# Mutating a nanobody against an Aerococcus PTS IIA subunit

The starting design is a 114-residue nanobody that sits against PTS sugar transporter subunit IIA from Aerococcus, mostly through CDR1 and CDR2. All structures and binding changes here are computed, not measured.

Target: MNPSFEGLVSYYPIESVKDRFTVYEKFEKVCQKHQIIDKDYRLSNEFLKREEAGDIEIAPGVVMPHWKDSKILESKIIISPLRPSLAKWNEEIDEVVLVIAVIIKENENETTLKQIISFIQALAKEDFINQLLNGEDFEK

Starting nanobody: QVQLQESGGGLVQAGGSLRLSCAASGSFIGISIMGWYRQAPGKQREFVAISALEITKYAGSVKGRFTISRDNAKNTVYLQMNSLEPEDTAVYYCNVEPGPDRYWGQGTQVTVSA

In silico complex, binder last:
């Protein structure tokens, strides 16, 4: 068995997308497939709402769409290098090479919350971001 | 490079409320870890509350009385402090972690009189 979407963090490189809407739809579909969200839940729309509420760029070319909701069944961090990069993400953000999606279950347990916070703190290190860009393929 | 502007401190009687604000500006980042710490005279700086993405955590001594919130459009974090007690008297520091270093504000004094 190849458990590519088990645990908190999944590596999910994305190839040849034309825009951020397609990236968000891919996140939605994979989360529906793995029962991270309900199949009727439109996670892609929630990520777009998050962009309207404030900036998601955490480093040059790295964006972190994130959302917490009671309809999220498991917390998940999805690490998605874009191959090739998107030259333009939205009106505010130009080239994006790495998308890190963070979805958070309502009333998540303390251990998982600590893991998410530790992950966010690790993003401060350039070495860690480079590792994520060149990380292992969790699908294989 | 991050700049922090804290405001909202002051003198208040026990049982009262204050709301602290911290606006972050600089070359970075709407989703940094932002939080509040405090330092009473003669004591070590201690954790009060943190906002990391959609996650909030509180020190046990303030849970239920203090609420951290965040306006991502303004890169501003707030601390609503209710039911204040004299032992809440301290300099309150805003903290932002957008990179390997932690950035601190200059602090705002909160004094709670009996």
């Amino acid at each position: 068995m190849n458990p590519s979407f088990e645990g908190l963090v999944s590596y999910y490189p994305i190839e040849s997308v034309k825009d951020r809407f397609t990236v968000y739809e891919k996140f939605e579909k994979v989360c529906q497939k793995h029962q991270i969200i309900d199949k009727d839940y439109r996670l892609s729309n929630e990520f777009l709402k998050r962009e309207e509420a404030g900036d998601i760029e955490i480093a040059p070319g790295v964006v972190m769409p994130h959302w917490k909701d009671s309809k999220i069944l498991e917390s998940k961090i999805i690490i998605s290098p874009l191959r090739p990069s998107l030259a333009k993400w939205n009106e505010e953000i130009d080239e994006v090479v790495l998308v890190i999606a963070v979805i958070i279950k309502e009333n998540e347990n303390e251990t998982t919350l600590k893991q998410i916070i530790s992950f966010i703190q690790a993003l401060a290190k350039e070495d860690f971001i480079n590792q994520l860009l060149n990380g292992e393929d969790f699908e294989k | 490079q991050v700049q922090l502007q804290e405001s909202g401190g002051g003198l208040v009687q026990a049982g009262g409320s204050l709301r602290l604000s911290c606006a972050a500006s600089g070359s970075f980042i709407g989703i940094s870890i932002m939080g509040w710490y405090r330092q009473a005279p003669g004591k070590q700086r201690e954790f009060v509350a943190i906002s990391a993405l959609e996650i909030t955590k509180y020190a046990g001594s303030v849970k239920g009385r203090f609420t951290i919130s965040r306006d991502n459009a303004k890169n501003t974090v707030y601390l609503q402090m209710n039911s204040l007690e004299p032992e809440d008297t301290a300099v309150y520091y805003c903290n932002v972690e957008p990179g390997p270093d932690r950035y601190w504000g200059q602090g705002t004094q909160v004094t709670v009189s009996a």

Numbering runs sequentially along each chain, with no antibody scheme. In CDR1, Phe28 and Ile31 cover the target loop around Ile58, while Ile33 meets target Ile120 and Gln121. In CDR2, Leu53 and Ile55 occupy a hydrophobic patch between a target strand (Val102, Ile104) and helix (Leu113, Ile116, Ile117, Ile120). Polar links join binder Glu54, Lys57 and Glu97 to target Lys68, Glu110 and Gln121, respectively.

Each trial mutates the best design so far, called the reference, and is compared with it.

## 1. I29L

The I29L variant is predicted to perform on par with the reference. Binder Ile29 only grazes target Glu57, and leucine makes no stable contact, so there seems little to gain or lose by reshaping this hydrophobic side chain. Ile29 stays.

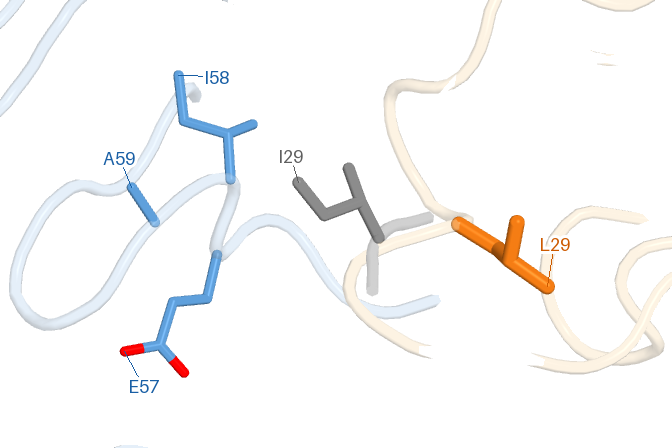
I29L near target Glu57, Ile58 and Ala59, with the old side chain gray, the new one orange and target residues blue. The close-ups each come from a single predicted structure, whose polar contacts are dashed; the text counts only contacts that most of the models share.

## 2. I55F

I55F is modelled as an affinity-reducing change and is dropped. Binder Ile55 nestles among target Ile104, Leu113, Ile116 and Ile117, whereas the mutant cannot be placed reliably. Both side chains are hydrophobic, so the likely problem is the larger, flat ring.

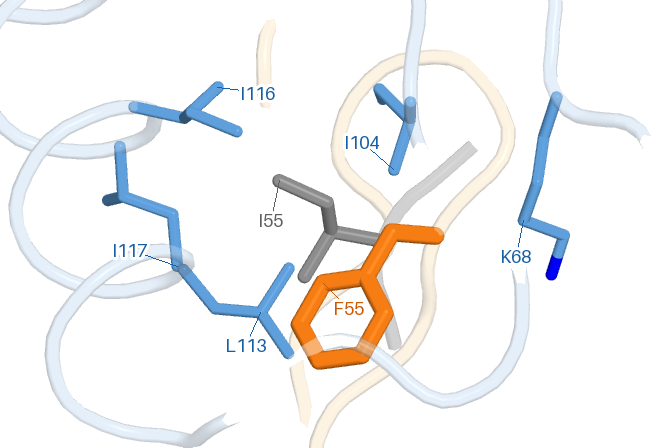
I55F with target Ile104, Leu113, Ile116 and Ile117.

## 3. G30I+I33Y+E54Y

With G30I+I33Y+E54Y, the nanobody is expected to bind less readily, so the reference stands. Beforehand, binder Gly30 skims the target's Asp55 loop, Ile33 rests on the helix, and Glu54 lies against target His66, Lys68 and Ile104. The variant has no dependable pose. Added bulk may be responsible, but no single mutation can be blamed.

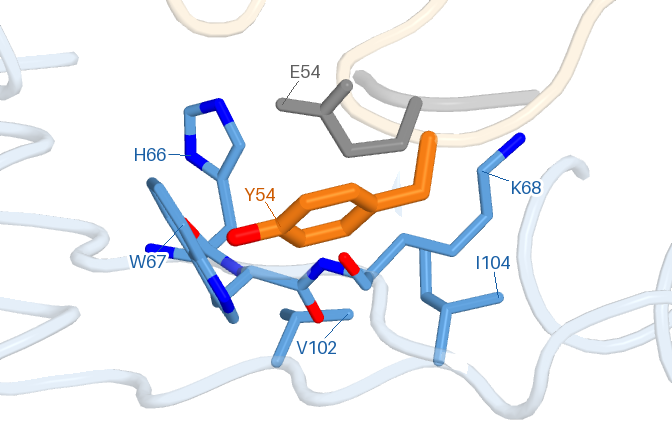
E54Y near target His66, Lys68 and Ile104, with the variant overlaid on the earlier pose.

## 4. G30R+G99A

G30R+G99A performs about as well as the reference in the prediction and is not kept. Binder Arg30 reaches target Ile58, where glycine hardly engaged the loop, and Ala99 brushes target Ala124 just as Gly99 did. A backbone hydrogen bond between binder Ala73 and target Ala53 disappears, perhaps offsetting the new contact.

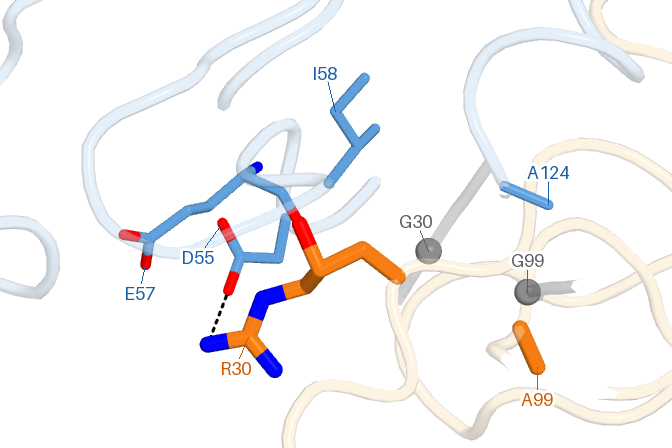
G30R+G99A with target Asp55, Glu57, Ile58 and Ala124.

## 5. A52V+K57D

A52V+K57D is computed to enhance affinity and becomes the reference. In CDR2, valine's extra methyl groups turn a glancing contact with target Ile117 and Ile120 into real packing.

The charge reversal at binder position 57 trades a salt bridge with target Glu110 for one with Lys114. That leaves Asp57 near the like-charged Glu110, but the nanobody's framework Lys63 now pairs with that glutamate. Binder Ile50 also gains contact with target Ile117, while binder Ala73 loses its hydrogen bond. Either mutation, or both, could supply the benefit.

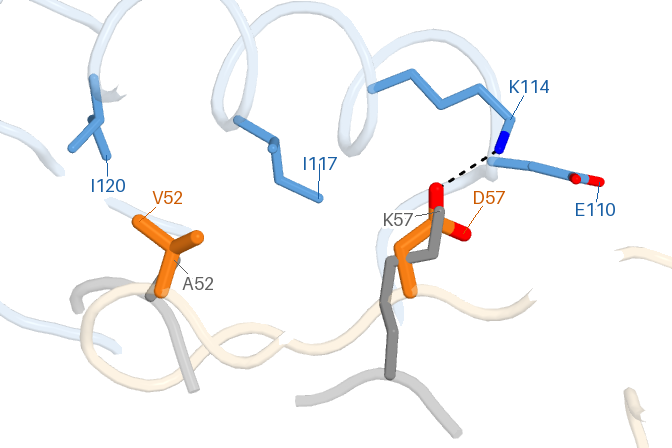
A52V+K57D with target Glu110, Lys114, Ile117 and Ile120.

## 6. I33P+T56S+P100F

Carrying I33P+T56S+P100F, the nanobody is predicted to bind more readily, and all three are kept. In CDR3, Pro100 scarcely reached target Ala124, whereas Phe100 lies against Ala59, Glu126 and Ile129. Binder Pro33 meets target Ile120 as well as Gln121, and Ser56 grazes Ile117, where threonine had no steady partner.

Binder Phe28 also settles against target residues 57 to 59, although binder Glu54 loses its backbone bond to Lys68. The ring spanning a target loop and helix is a plausible contributor, but it is not tested alone.

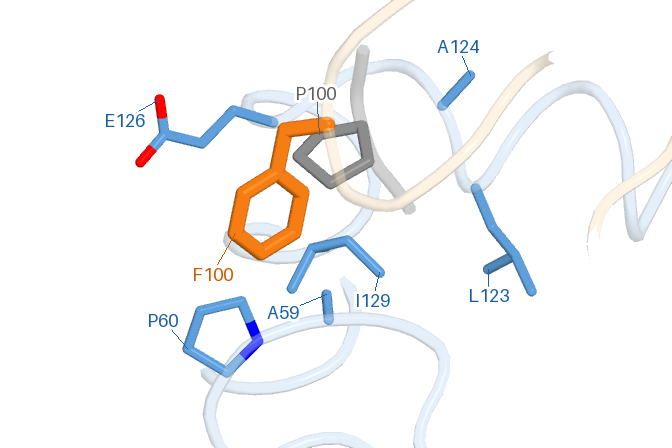
P100F with target Ala59, Glu126 and Ile129, with the old binder overlaid on the new pose.

## 7. L53I+E54G

The L53I+E54G variant outperforms the reference in the model and replaces it. Binder Ile53 keeps leucine's contacts with target His66, Val102 and Ile120, and exchanges Met64 for Ile104. Position 54 only skims target Lys68, before and after. Isoleucine's branching may suit the patch better, or glycine may relax the CDR2 turn.

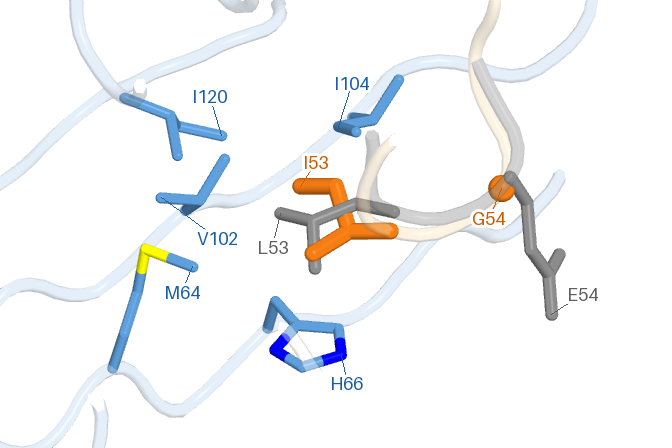
L53I+E54G with target Met64, His66, Val102, Ile104 and Ile120.

## 8. F28M+D57N+F100L

F28M+D57N+F100L is predicted to reduce affinity sharply and is discarded. Binder Phe28 covered target Glu57 through Pro60, but methionine holds only Ala59. Binder Leu100 shifts toward target Ala124 and Lys125, giving up Ala59 and Ile129, while Asn57 stays against Lys114.

Binder Gly99 loses a backbone bond to target Ile58, though Gly54 gains one to Lys68. Removing both rings probably loosens the grip on the Ile58 loop, and the lost charge may also matter.

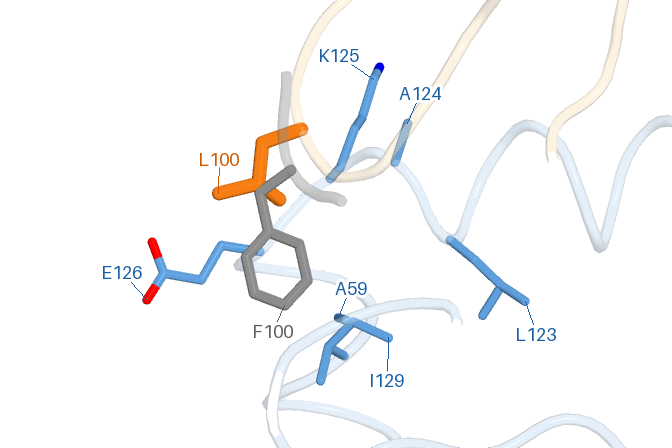
F100L with target Ala59, Ala124, Lys125, Glu126 and Ile129.

## 9. E97Q

With E97Q, the nanobody is expected to bind more readily, and the mutation carries forward. This CDR3 residue makes only light contact with target Gln121 and Ala124 in either form, so the contacts do not explain the gain. One possibility is that a neutral amide costs less to shield from water than a carboxylate.

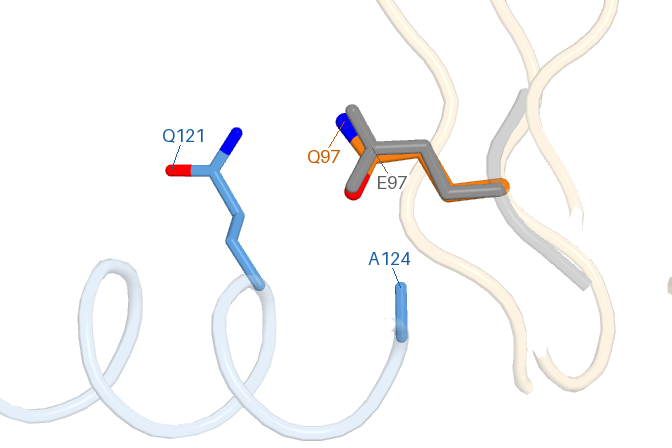
E97Q beside target Gln121 and Ala124.

## 10. F28Y+I53N+G54D

F28Y+I53N+G54D performs far worse than the reference in the prediction and is rejected. No reliable pose remains to compare with binder Phe28 on the Ile58 loop or Gly54 near target Lys68. Putting polar asparagine where Ile53 met target Val102, Ile104 and Ile120 is a reasonable suspect, though the other mutations may contribute.

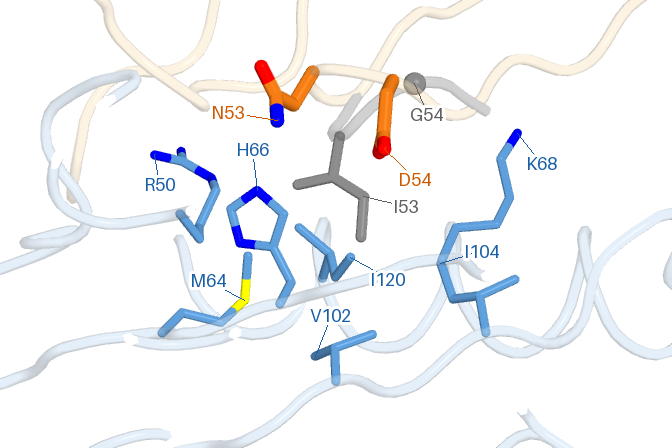
I53N+G54D with target His66, Lys68, Val102, Ile104 and Ile120.

## 11. G30S

G30S is modelled as affinity-neutral, so Gly30 stays. The glycine has no stable target contact, and serine merely brushes target Asp55. Its hydroxyl apparently finds no useful partner in this version of CDR1.

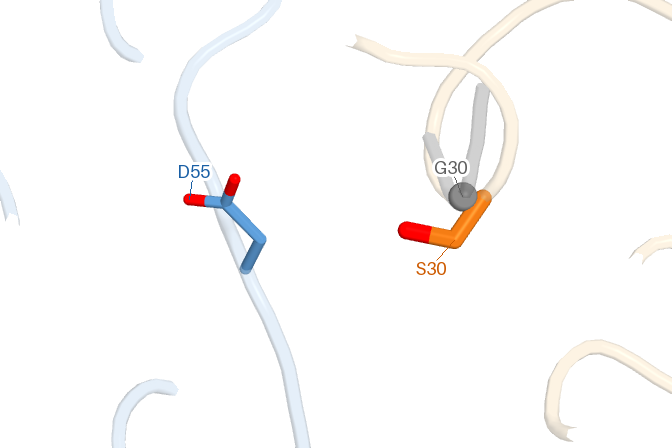
G30S beside target Asp55.

## 12. F28L+I31Y+F100Y

The F28L+I31Y+F100Y nanobody is predicted to bind less readily and is set aside. Binder Tyr31 keeps isoleucine's partners, adds target Asp55 and hydrogen bonds to Arg50. Tyr100 likewise keeps phenylalanine's partners and adds target Lys125.

However, binder Leu28 lets go of the target loop, and Pro33 leaves target Ile120 and Gln121. Those losses may outweigh what the tyrosines add, a reminder to look beyond the residue that gains contacts.

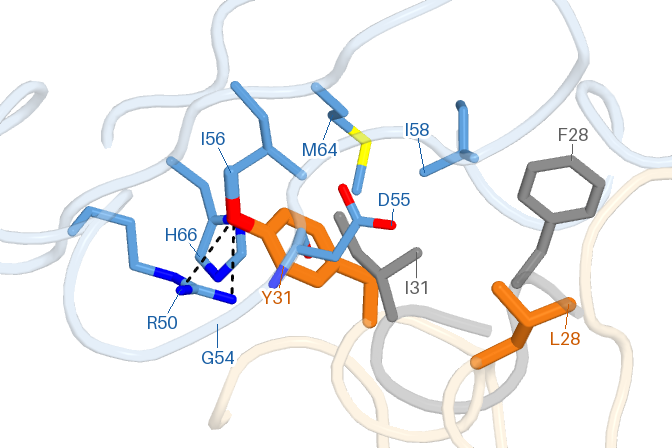
F28L+I31Y with target Arg50, Asp55, Ile58, Met64 and His66.

## 13. F28S+F100N

F28S+F100N fares worse than the reference in the model and is not kept. Binder Ser28 loses phenylalanine's hold on target Glu57 through Pro60. Asn100 gives up target Ala59 and Ile129 and only skims Ala124 through Glu126. Binder Ile31, Pro33 and Gly99 also lose contacts. Small polar groups presumably cannot replace the broad nonpolar faces of the rings.

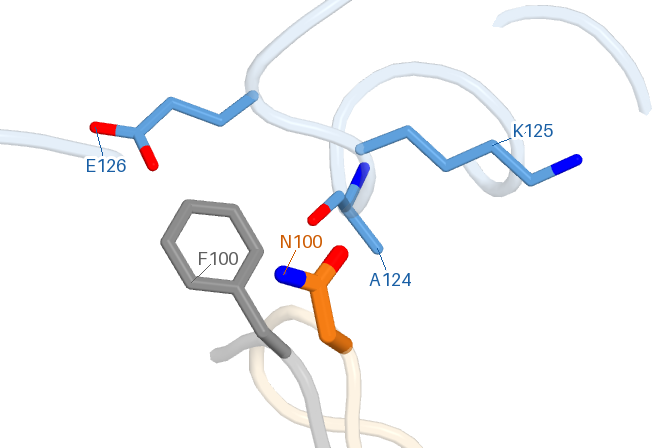
F100N near target Ala124, Lys125 and Glu126, with the old binder overlaid on the new pose.

## 14. I29S+G30S+P98K

I29S+G30S+P98K is computed to enhance affinity and becomes the reference. Two previously idle CDR1 positions now form hydrogen bonds: Ser29 to the backbone of target Asp55, and Ser30 to target Arg50 and His66. Binder Lys98 has no steady contact, where proline grazed target Ile58.

The interface also shifts, with binder Gln97 bonding to the backbone of target Ile120 and Gln121, and Phe28 releasing target residues 57 to 59. Since G30S alone was neutral, its bonds seem to depend on one or both accompanying mutations.

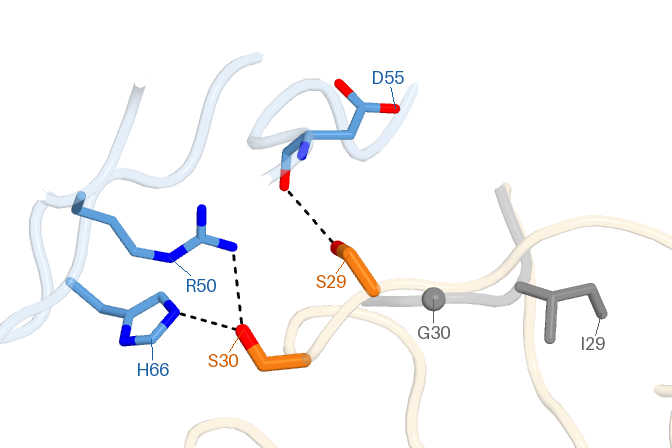
I29S+G30S near target Arg50, Asp55 and His66, with the old binder overlaid on the new pose.

## 15. S30G+I53R

With S30G+I53R, the nanobody is expected to bind far less readily, and the reference stands. The variant cannot be placed with confidence. Glycine removes the hydroxyl that bonded to target Arg50 and His66, while arginine puts a long, charged group where Ile53 met the hydrophobic patch. Earlier references tolerated Gly30, making arginine the likelier cause.

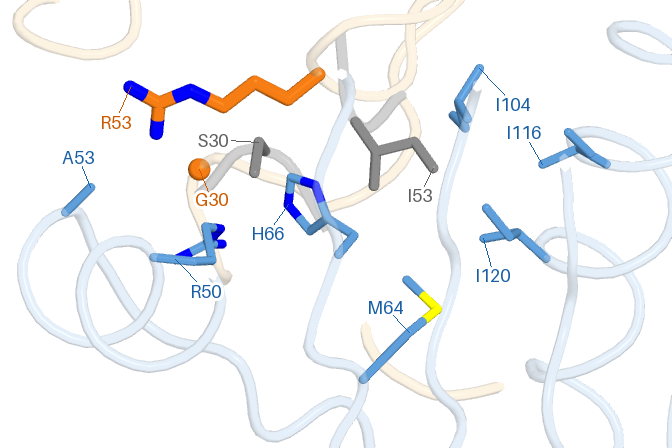
S30G+I53R near target Arg50, His66, Ile104 and Ile120, with the variant overlaid on the earlier pose.

## 16. S30E+G99Q

S30E+G99Q is predicted to perform on par with the reference and is not adopted. Binder Glu30 keeps serine's partners, forming a salt bridge with target Arg50 and a hydrogen bond with His66. Gln99, like glycine, touches the target only lightly, and binder Asp57 no longer sits close to target Glu110. The electrostatics look better, but the cost of desolvating glutamate may cancel the gain.

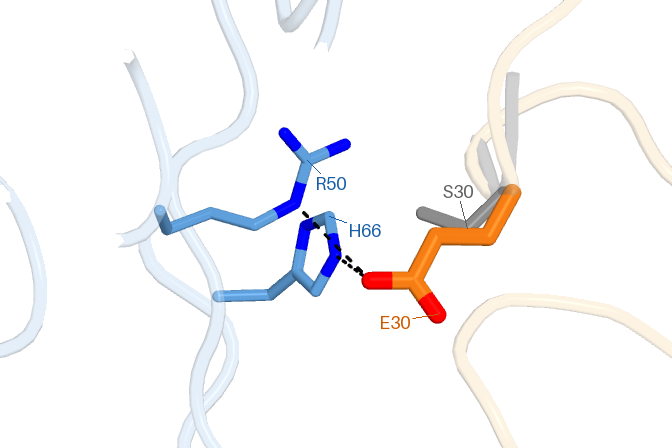
S30E with target Arg50 and His66.

## 17. I31M+G99M

I31M+G99M is modelled as affinity-reducing and is dropped. Binder Met31 keeps target Ile56, Ile58 and Met64 and swaps Glu57 for His66, while Met99 stays as peripheral as glycine. Nearby, binder Ser29 loses its bond to target Asp55, and Ser30 its bond to His66. The longer side chain at 31 may disturb that network.

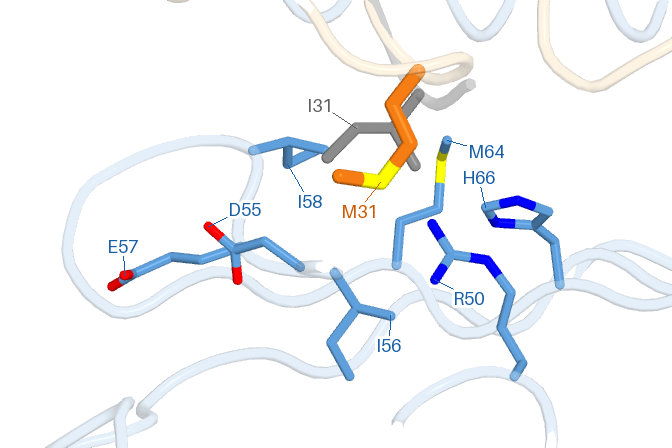
I31M with target Ile56, Ile58, Met64 and His66.

## The resulting design

The best design comes from trial 14 and carries I29S+G30S+I33P+A52V+L53I+E54G+T56S+K57D+E97Q+P98K+P100F. It is predicted to bind far better than the start, with a confidently modelled interface.

Final nanobody: QVQLQESGGGLVQAGGSLRLSCAASGSFSSISPMGWYRQAPGKQREFVAISVIGISDYAGSVKGRFTISRDNAKNTVYLQMNSLEPEDTAVYYCNVQKGFDRYWGQGTQVTVSA

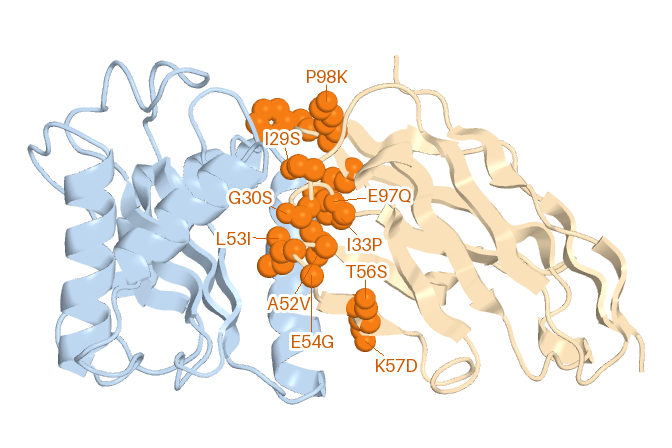
The final complex, with the target pale blue, the binder pale orange and side chains that differ from the start as orange spheres.

## What this target wants

The predictions favor branched aliphatic side chains at binder positions 50, 52, 53 and 55, covering the target patch around Ile104, Ile117 and Ile120. Binder Ile31 covers the Ile58 loop, and Phe100 reaches from target Ala59 to Ile129.

Around that core, they favor polar partners: binder Ser29 and Ser30 together for target Asp55, Arg50 and His66, and neutral Gln97 beside target Gln121. Binder Gly54 offers its backbone to target Lys68, Asp57 lies against Lys114, and Lys63 pairs with Glu110.

They disfavor phenylalanine at binder position 55 and, judging from combined mutations, polar or charged residues at 53, longer side chains at 31 and nonaromatic replacements at 100. Every variant replacing Phe28 also fares worse, but none changes it alone, and it is not among the final design's main contacts.